Shaping a minibinder against a condensation domain

The target was a condensation domain-containing protein from Methylotuvimicrobium buryatense. The site was a largely hydrophobic stretch of strands and neighboring helices, edged by loops and charged side chains.

Target sequence: MAPSRNASIPLSYAQQRLWFLDQLEPDNPFYNIPVALRLTGRLDLAALTQSFAAIVNRHEILRTVFETGSDGVAVQTVRPNLAVEMEHIDLTGLEPGQDAAWQALCRQEAAKPFDLRNGPLIRARLLRLRDSAEQQDAVLLLTMHHIVR

Starting binder, 64 residues: DEELREAIRLLREAVEALLREYKRALARGEPSPLKISVEVFVDPDGGEEGEEELTVVVEPPLSH

Predicted starting complex, target first:
């Protein structure tokens, strides 16, 4: 991997608080910010995937990692090549109207801890519920960590 | 309570940026003549449903 031109920089006061809390309770999802988007109609999956990649590329904070140096000072560093993929989950084999299955996945995603040391600070999952040529029905799960400011 | 409002603001900005990029991606590729409805569910407190719904209709490009 080529060396990053982004130097480590100090955390803001708000980031320091969240970094401290993460080190105290690393599995605590309280500072996750989840949303579920219901997408119905003819969905262009390639365009959606490209759009998510574009957002991650445009916003360096989503590709930022955190660590405490040997001197005890917390720093953050942008990872220029951190890949953030949209995970695709095929639920089209389920019977129509079985909301409990994808709702359980939503809760699991919302509760999944972030690894602030390795990143990324955003996740995307696409749950495909119906995939016919004329009608698609999907749920896009987006989760960010509150440290994104 | 202020942290909740900030979290909702960040989510709204991210969703709006995503939809803007989706529209842009459609314009760069083959036209998509279909109507797409997007409903946004926001659940910042761990409730079952979000407090706000947003329906976005993506019209096909006029060139088709």
């Amino acid at each position: 991997m080529a060396p990053s031109r982004n130097a480590s920089i100090p955390l803001s006061y708000a980031q320091q608080r969240l970094w401290f809390l993460d080190q105290l309770e690393p599995d605590n999802p309280f500072y996750n910010i989840p949303v579920a988007l219901r997408l119905t109609g003819r969905l262009d999956l390639a365009a959606l995937t490209q759009s998510f990649a574009a957002i991650v590329n445009r916003h360096e904070i989503l590709r930022t990692v955190f660590e405490t140096g040997s001197d005890g000072v917390a720093v953050q560093t942008v990872r220029p090549n951190l890949a953030v993929e949209m995970e695709h989950i095929d639920l089209t084999g389920l019977e129509p109207g079985q909301d409990a299955a994808w709702q359980a996945l939503c809760r699991q995603e919302a509760a999944k801890p972030f690894d602030l040391r390795n990143g990324p600070l955003i996740r995307a999952r696409l749950l495909r519920l119906r995939d016919s040529a004329e009608q698609q029905d999907a749920v896009l799960l987006l989760t960010m960590h509150h440290i994104v400011r | 309570d202020e942290e909740l409002r900030e979290a909702i603001r960040l989510l709204r900005e991210a969703v709006e940026a995503l939809l803007r990029e989706y529209k842009r991606a459609l314009a760069r590729g083959e036209p998509s003549p279909l109507k797409i409805s997007v409903e946004v569910f926001v659940d910042p407190d761990g409730g079952e449903e979000g407090e706000e719904e947003l329906t976005v209709v993506v019209e096909p490009p006029l060139s088709h």

Every structure here, and every gain, loss or tie, was estimated by computation rather than measured. Each variant was built on the best design so far, the incumbent, and compared with it. At the start, the binder's helix ran across the target's I33, V35 and L37 and alongside the target helix bearing S51 and I55.

The first variant combined L to Y at position 10 with L to N at position 18, and it scored below the starting design. Binder L10 had only grazed the target, whereas L18 had rested against the target's S51, F52 and I55. The variant could not be placed reliably. A polar amide in that greasy patch was a plausible cause, though the two substitutions were not separated.

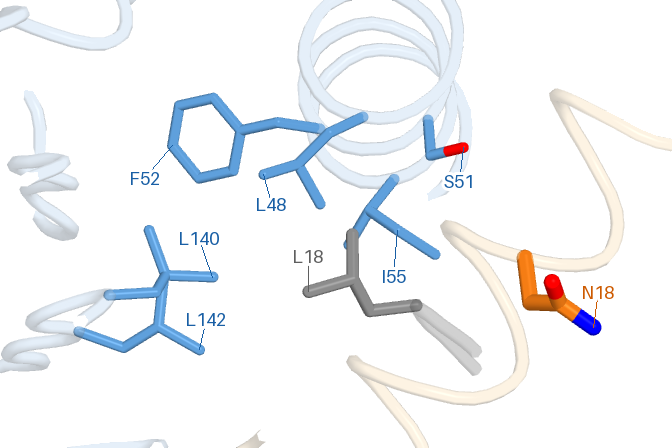
L to N at position 18, overlaid on the earlier pose near target S51, F52 and I55, with the old side chain gray, the new one orange and target residues blue. Each close-up shows one of several predicted models, with close polar atoms joined by dashes; the discussion ignores those that don't recur across predictions.

A to I at position 7, together with V to D at position 15, was predicted to be damaging. Binder A7 had sat against the target's I33 and H146, and V15 against its L37. No dependable pose emerged. Isoleucine may have crowded the first site, or aspartate may have put a charge against leucine at the second.

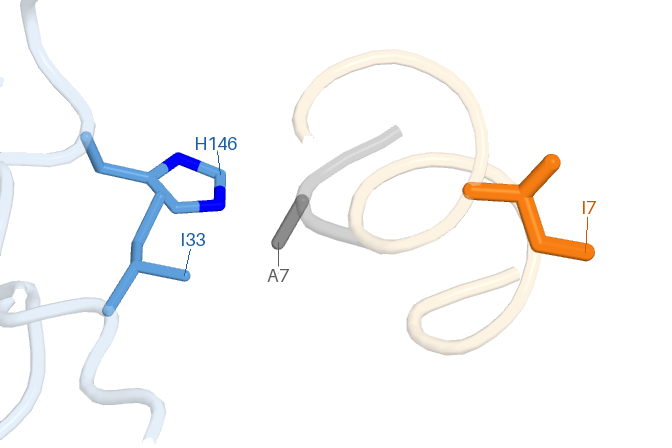
A to I at position 7, overlaid on the earlier pose beside target I33 and H146.

E to H at position 39, in the binder's strand, was predicted to be tolerated. The glutamate had hardly reached the target's A36, while histidine packed against it and formed a backbone hydrogen bond with it. The added contact brought no clear gain, and glutamate stayed.

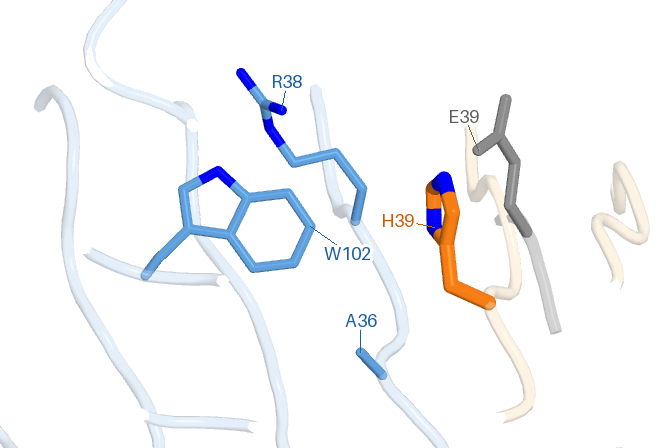
E to H at position 39 near target A36, R38 and W102, with the old binder overlaid on the new pose.

The next variant carried A to R at position 25, S to T at position 37 and E to M at position 48. It was superior by the score and became the incumbent. Binder R25 kept alanine's contact with the target's A47 and extended to Q50. Binder T37 formed a backbone hydrogen bond with the target's R38, which serine had only brushed. Position 48 made no lasting contact before or after. The credit could not be divided among the three.

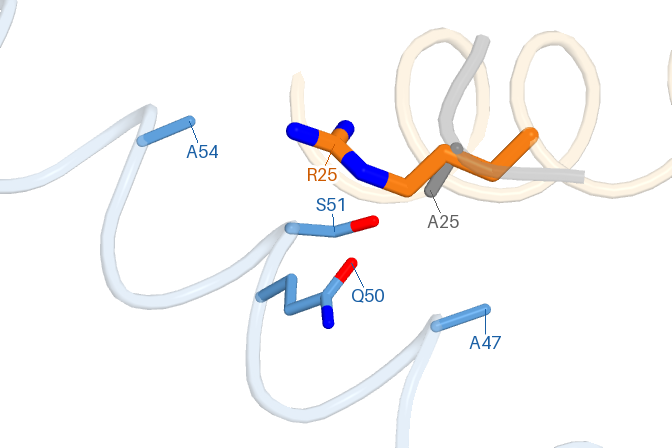
A to R at position 25, beside target A47, Q50, S51 and A54.

L to F at position 11, paired with Y to T at position 22, scored far below the incumbent. Binder L11 had lain against the target's I33, V35 and M144. Binder Y22 had packed on the target's L43, D44, A47 and L48, with hydrogen bonds to D44 and S51. The variant had no trustworthy pose. Threonine could hardly span what tyrosine had covered, although the phenylalanine might also have contributed.

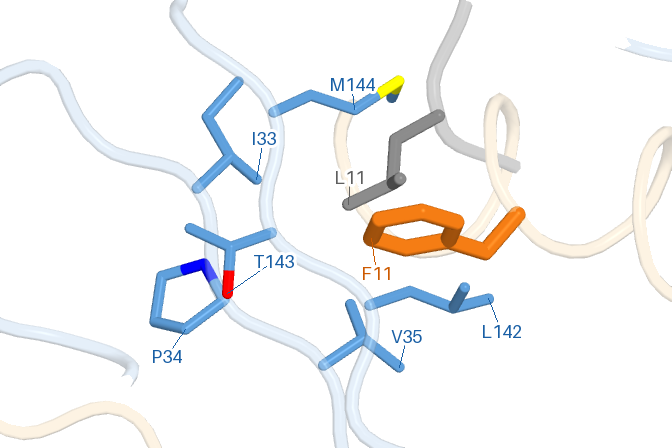
L to F at position 11, near target I33, V35 and M144.

K to R at position 35 was computed to be neutral, and lysine remained. Both made the same backbone hydrogen bond with the target's T40, an interaction that need not depend on which basic side chain is present.

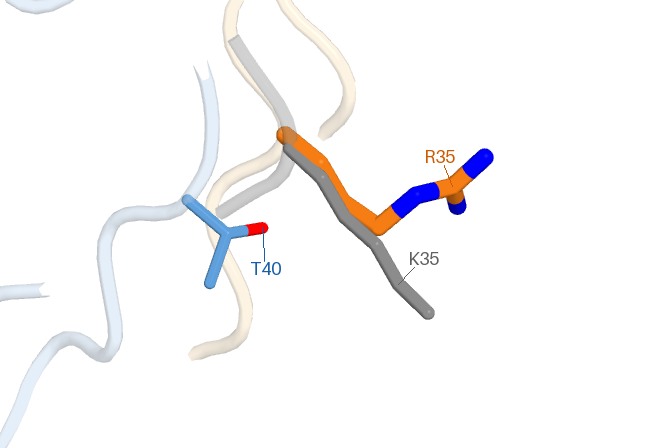
K to R at position 35, next to target T40.

L to R at position 11 was predicted to be advantageous and was carried forward. Arginine still packed on the target's I33 and V35, presumably through its hydrocarbon stem, but gave up M144. Meanwhile binder A14 picked up the target's M144, binder L10 met its I33, and binder E6 met its H146. The benefit may have come from this resettling of the helix, since no salt bridge appeared.

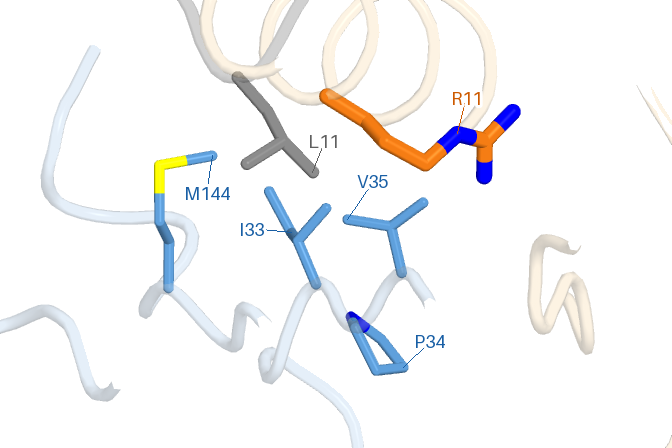
L to R at position 11, among target I33, P34, V35 and M144.

Y to S at position 22 was computed to be strongly unfavorable. With the ring gone from the target's L43, D44, A47 and L48, and its hydroxyl no longer reaching the backbone of D44, no reliable pose was found. This substitution stood alone, so it implicated the tyrosine directly. Like threonine earlier, serine was probably too short to replace it.

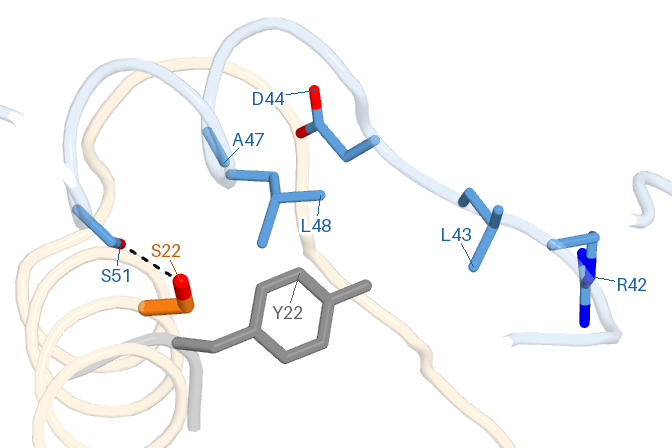
Y to S at position 22, near target L43, D44, A47, L48 and S51.

I to Y at position 36 scored about level with the incumbent and was not kept. Both side chains packed on the target's L37 and L39, suggesting room for either a branched or an aromatic group.

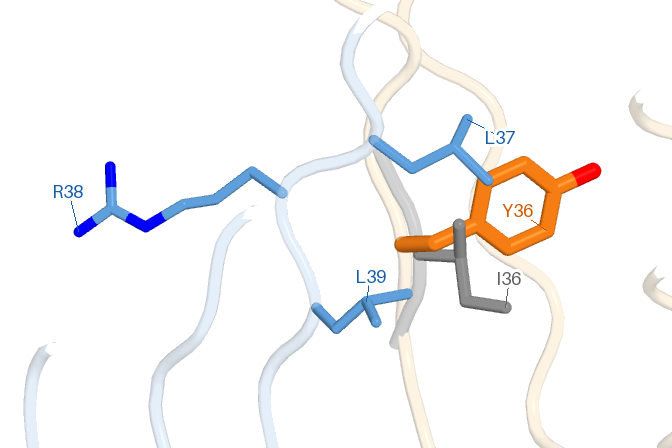
I to Y at position 36, beside target L37, R38 and L39.

L to F at position 10 with L to M at position 18 was predicted to be tolerated. Phenylalanine left the target's I33 for a broader patch including I61, L62, M144 and V148. Methionine held on to the target's S51, F52 and I55, and traded L48 for L140 and L142. Binder E3, E6 and A7 each lost contact, perhaps offsetting the gains. Both leucines stayed.

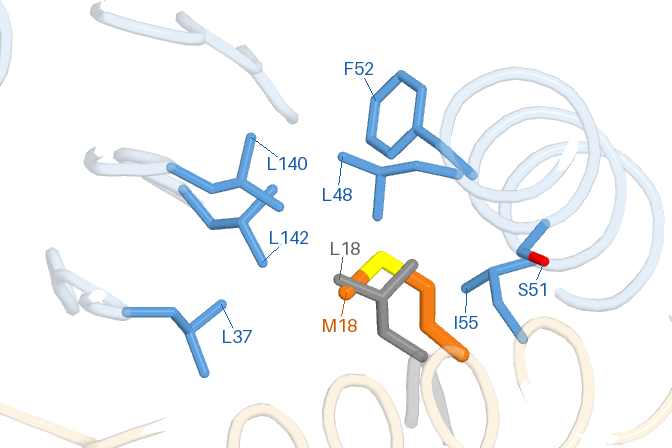
L to M at position 18, among target S51, F52, I55, L140 and L142.

A variant with L to V at position 34 and D to F at position 43 scored above the incumbent and replaced it. Binder position 34 withdrew from the target's L39, T40, G41 and L43. Binder position 43, previously without stable contact, now set a ring among the target's P34, V35, A36, C106, R107, A110 and L141. Filling that mostly nonpolar hollow was an attractive explanation, but both substitutions came together and the pose also shifted.

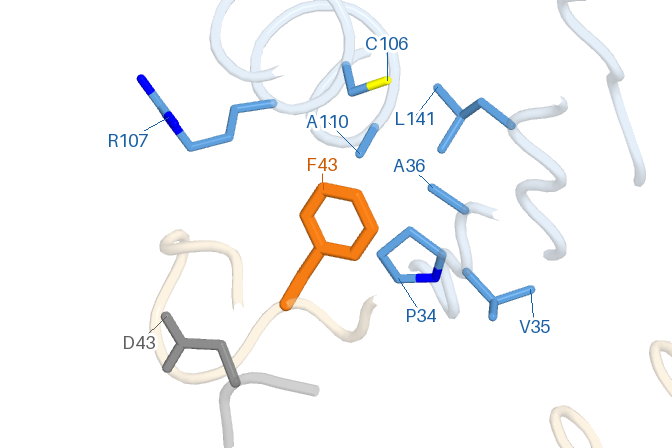
D to F at position 43 near target P34, A36, C106, A110 and L141, with the old binder overlaid on the new pose.

V to G at position 40 plus M to K at position 48 was far inferior by the score. Binder V40 had packed on the target's L37, whereas glycine offered only a backbone hydrogen bond to A36. Binder M48 had by now settled on the target's W102, Q103, C106 and R107, and lysine lost that patch. The backbone pairing between the binder and target strands also slipped. Either substitution could have been responsible, as both removed hydrophobic packing.

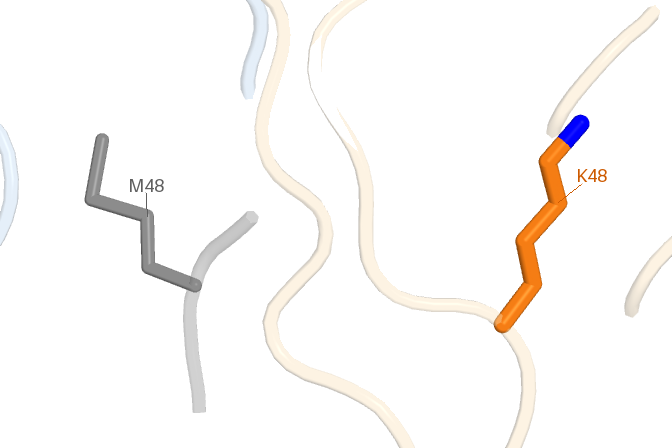
M to K at position 48, with the old binder overlaid on the new pose and no target residue near enough to draw.

R to K at position 25 was computed to be neutral, so arginine stayed. Each lay along the target's A47, Q50 and S51, suggesting that either long basic side chain would serve.

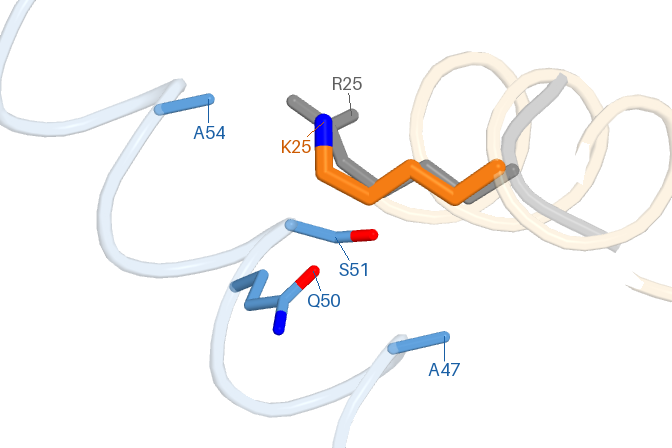
R to K at position 25, beside target A47, Q50 and S51.

Three substitutions followed: E to R at position 3, L to I at position 10 and R to K at position 25. Together they were computed to be unfavorable. Binder R3 packed on the target's F30, Y31 and H146, but glutamate's salt bridge with the target's R17 was gone. Binder I10 added the target's M144 and V148, and binder K25 kept the old contacts. Since that lysine had been tolerated alone, the charge reversal was the likeliest cause, though the isoleucine was not excluded.

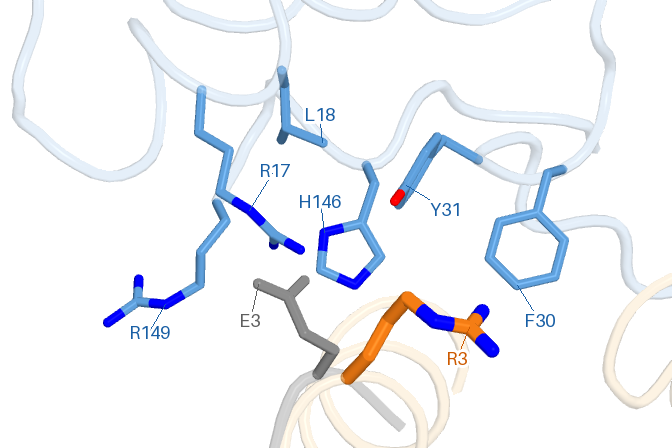
E to R at position 3, near target R17, F30, Y31 and H146.

F to Y at position 43 scored below the incumbent. Of the hollow that phenylalanine had filled, tyrosine touched only the target's C106, and binder M48 came away from the target's W102 and Q103. The added hydroxyl apparently fitted poorly in a snug, largely nonpolar space.

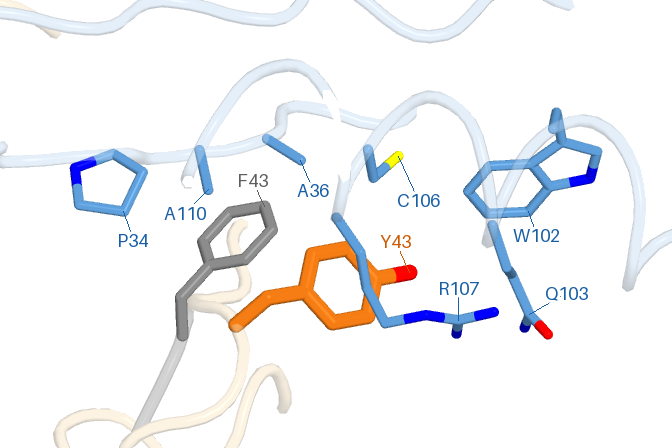
F to Y at position 43, near target P34, A36, W102, C106 and A110.

G to K at position 29 was predicted to be advantageous and was adopted. Glycine had made no persistent contact, while lysine formed a salt bridge with the target's D44. That charge pairing at the edge of the interface plausibly explained the gain.

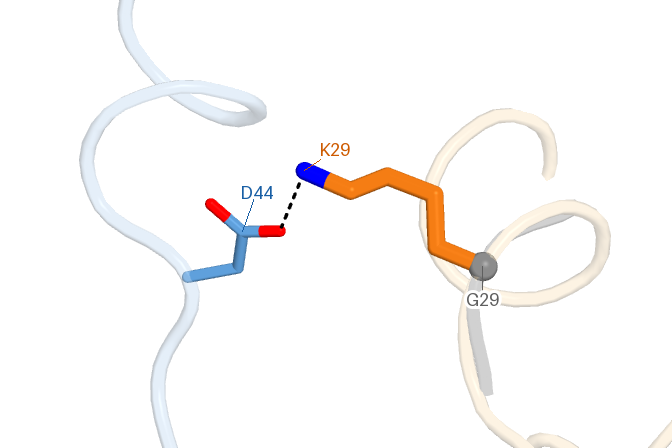
G to K at position 29, next to target D44.

This last variant was the best overall and scored far above the start, with a confidently predicted interface. It carried the new binder residues R11, R25, K29, V34, T37, F43 and M48.

Final sequence: DEELREAIRLRREAVEALLREYKRRLARKEPSPVKITVEVFVFPDGGMEGEEELTVVVEPPLSH

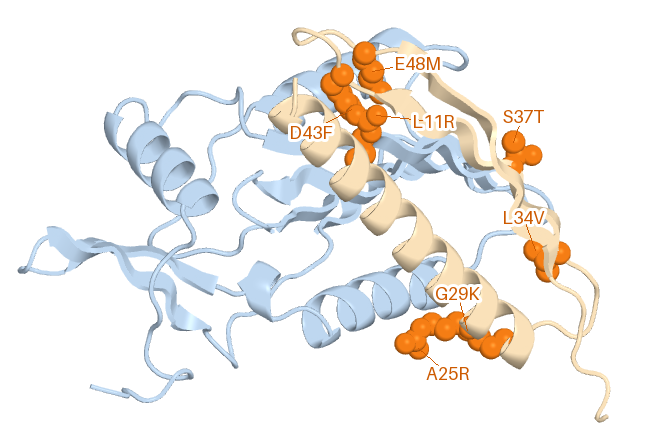
The final complex, with the target pale blue, the binder pale orange and side chains that differ from the start as orange spheres.

The predictions favored a binder anchored by two aromatic side chains: Y22 against the target's D44, A47 and L48, and F43 in the hollow by its A36, C106 and A110. Around them they favored hydrophobic packing, with leucine or methionine at binder position 18 by the target's F52, valine at 15 and 40 against its L37, and methionine at 48 on its W102. Long basic side chains suited binder positions 11 and 25. At the edges, the preferred design paired opposite charges, binder E3 with the target's R17 and binder K29 with its D44.

The clearest things to avoid were a small polar residue at binder position 22 and a hydroxyl on the ring at 43. Evidence from combined substitutions also argued, less firmly, against polar or charged residues at 15, 18 and 48, glycine at 40 and a positive charge at 3. Extra contacts alone did not reliably improve the prediction.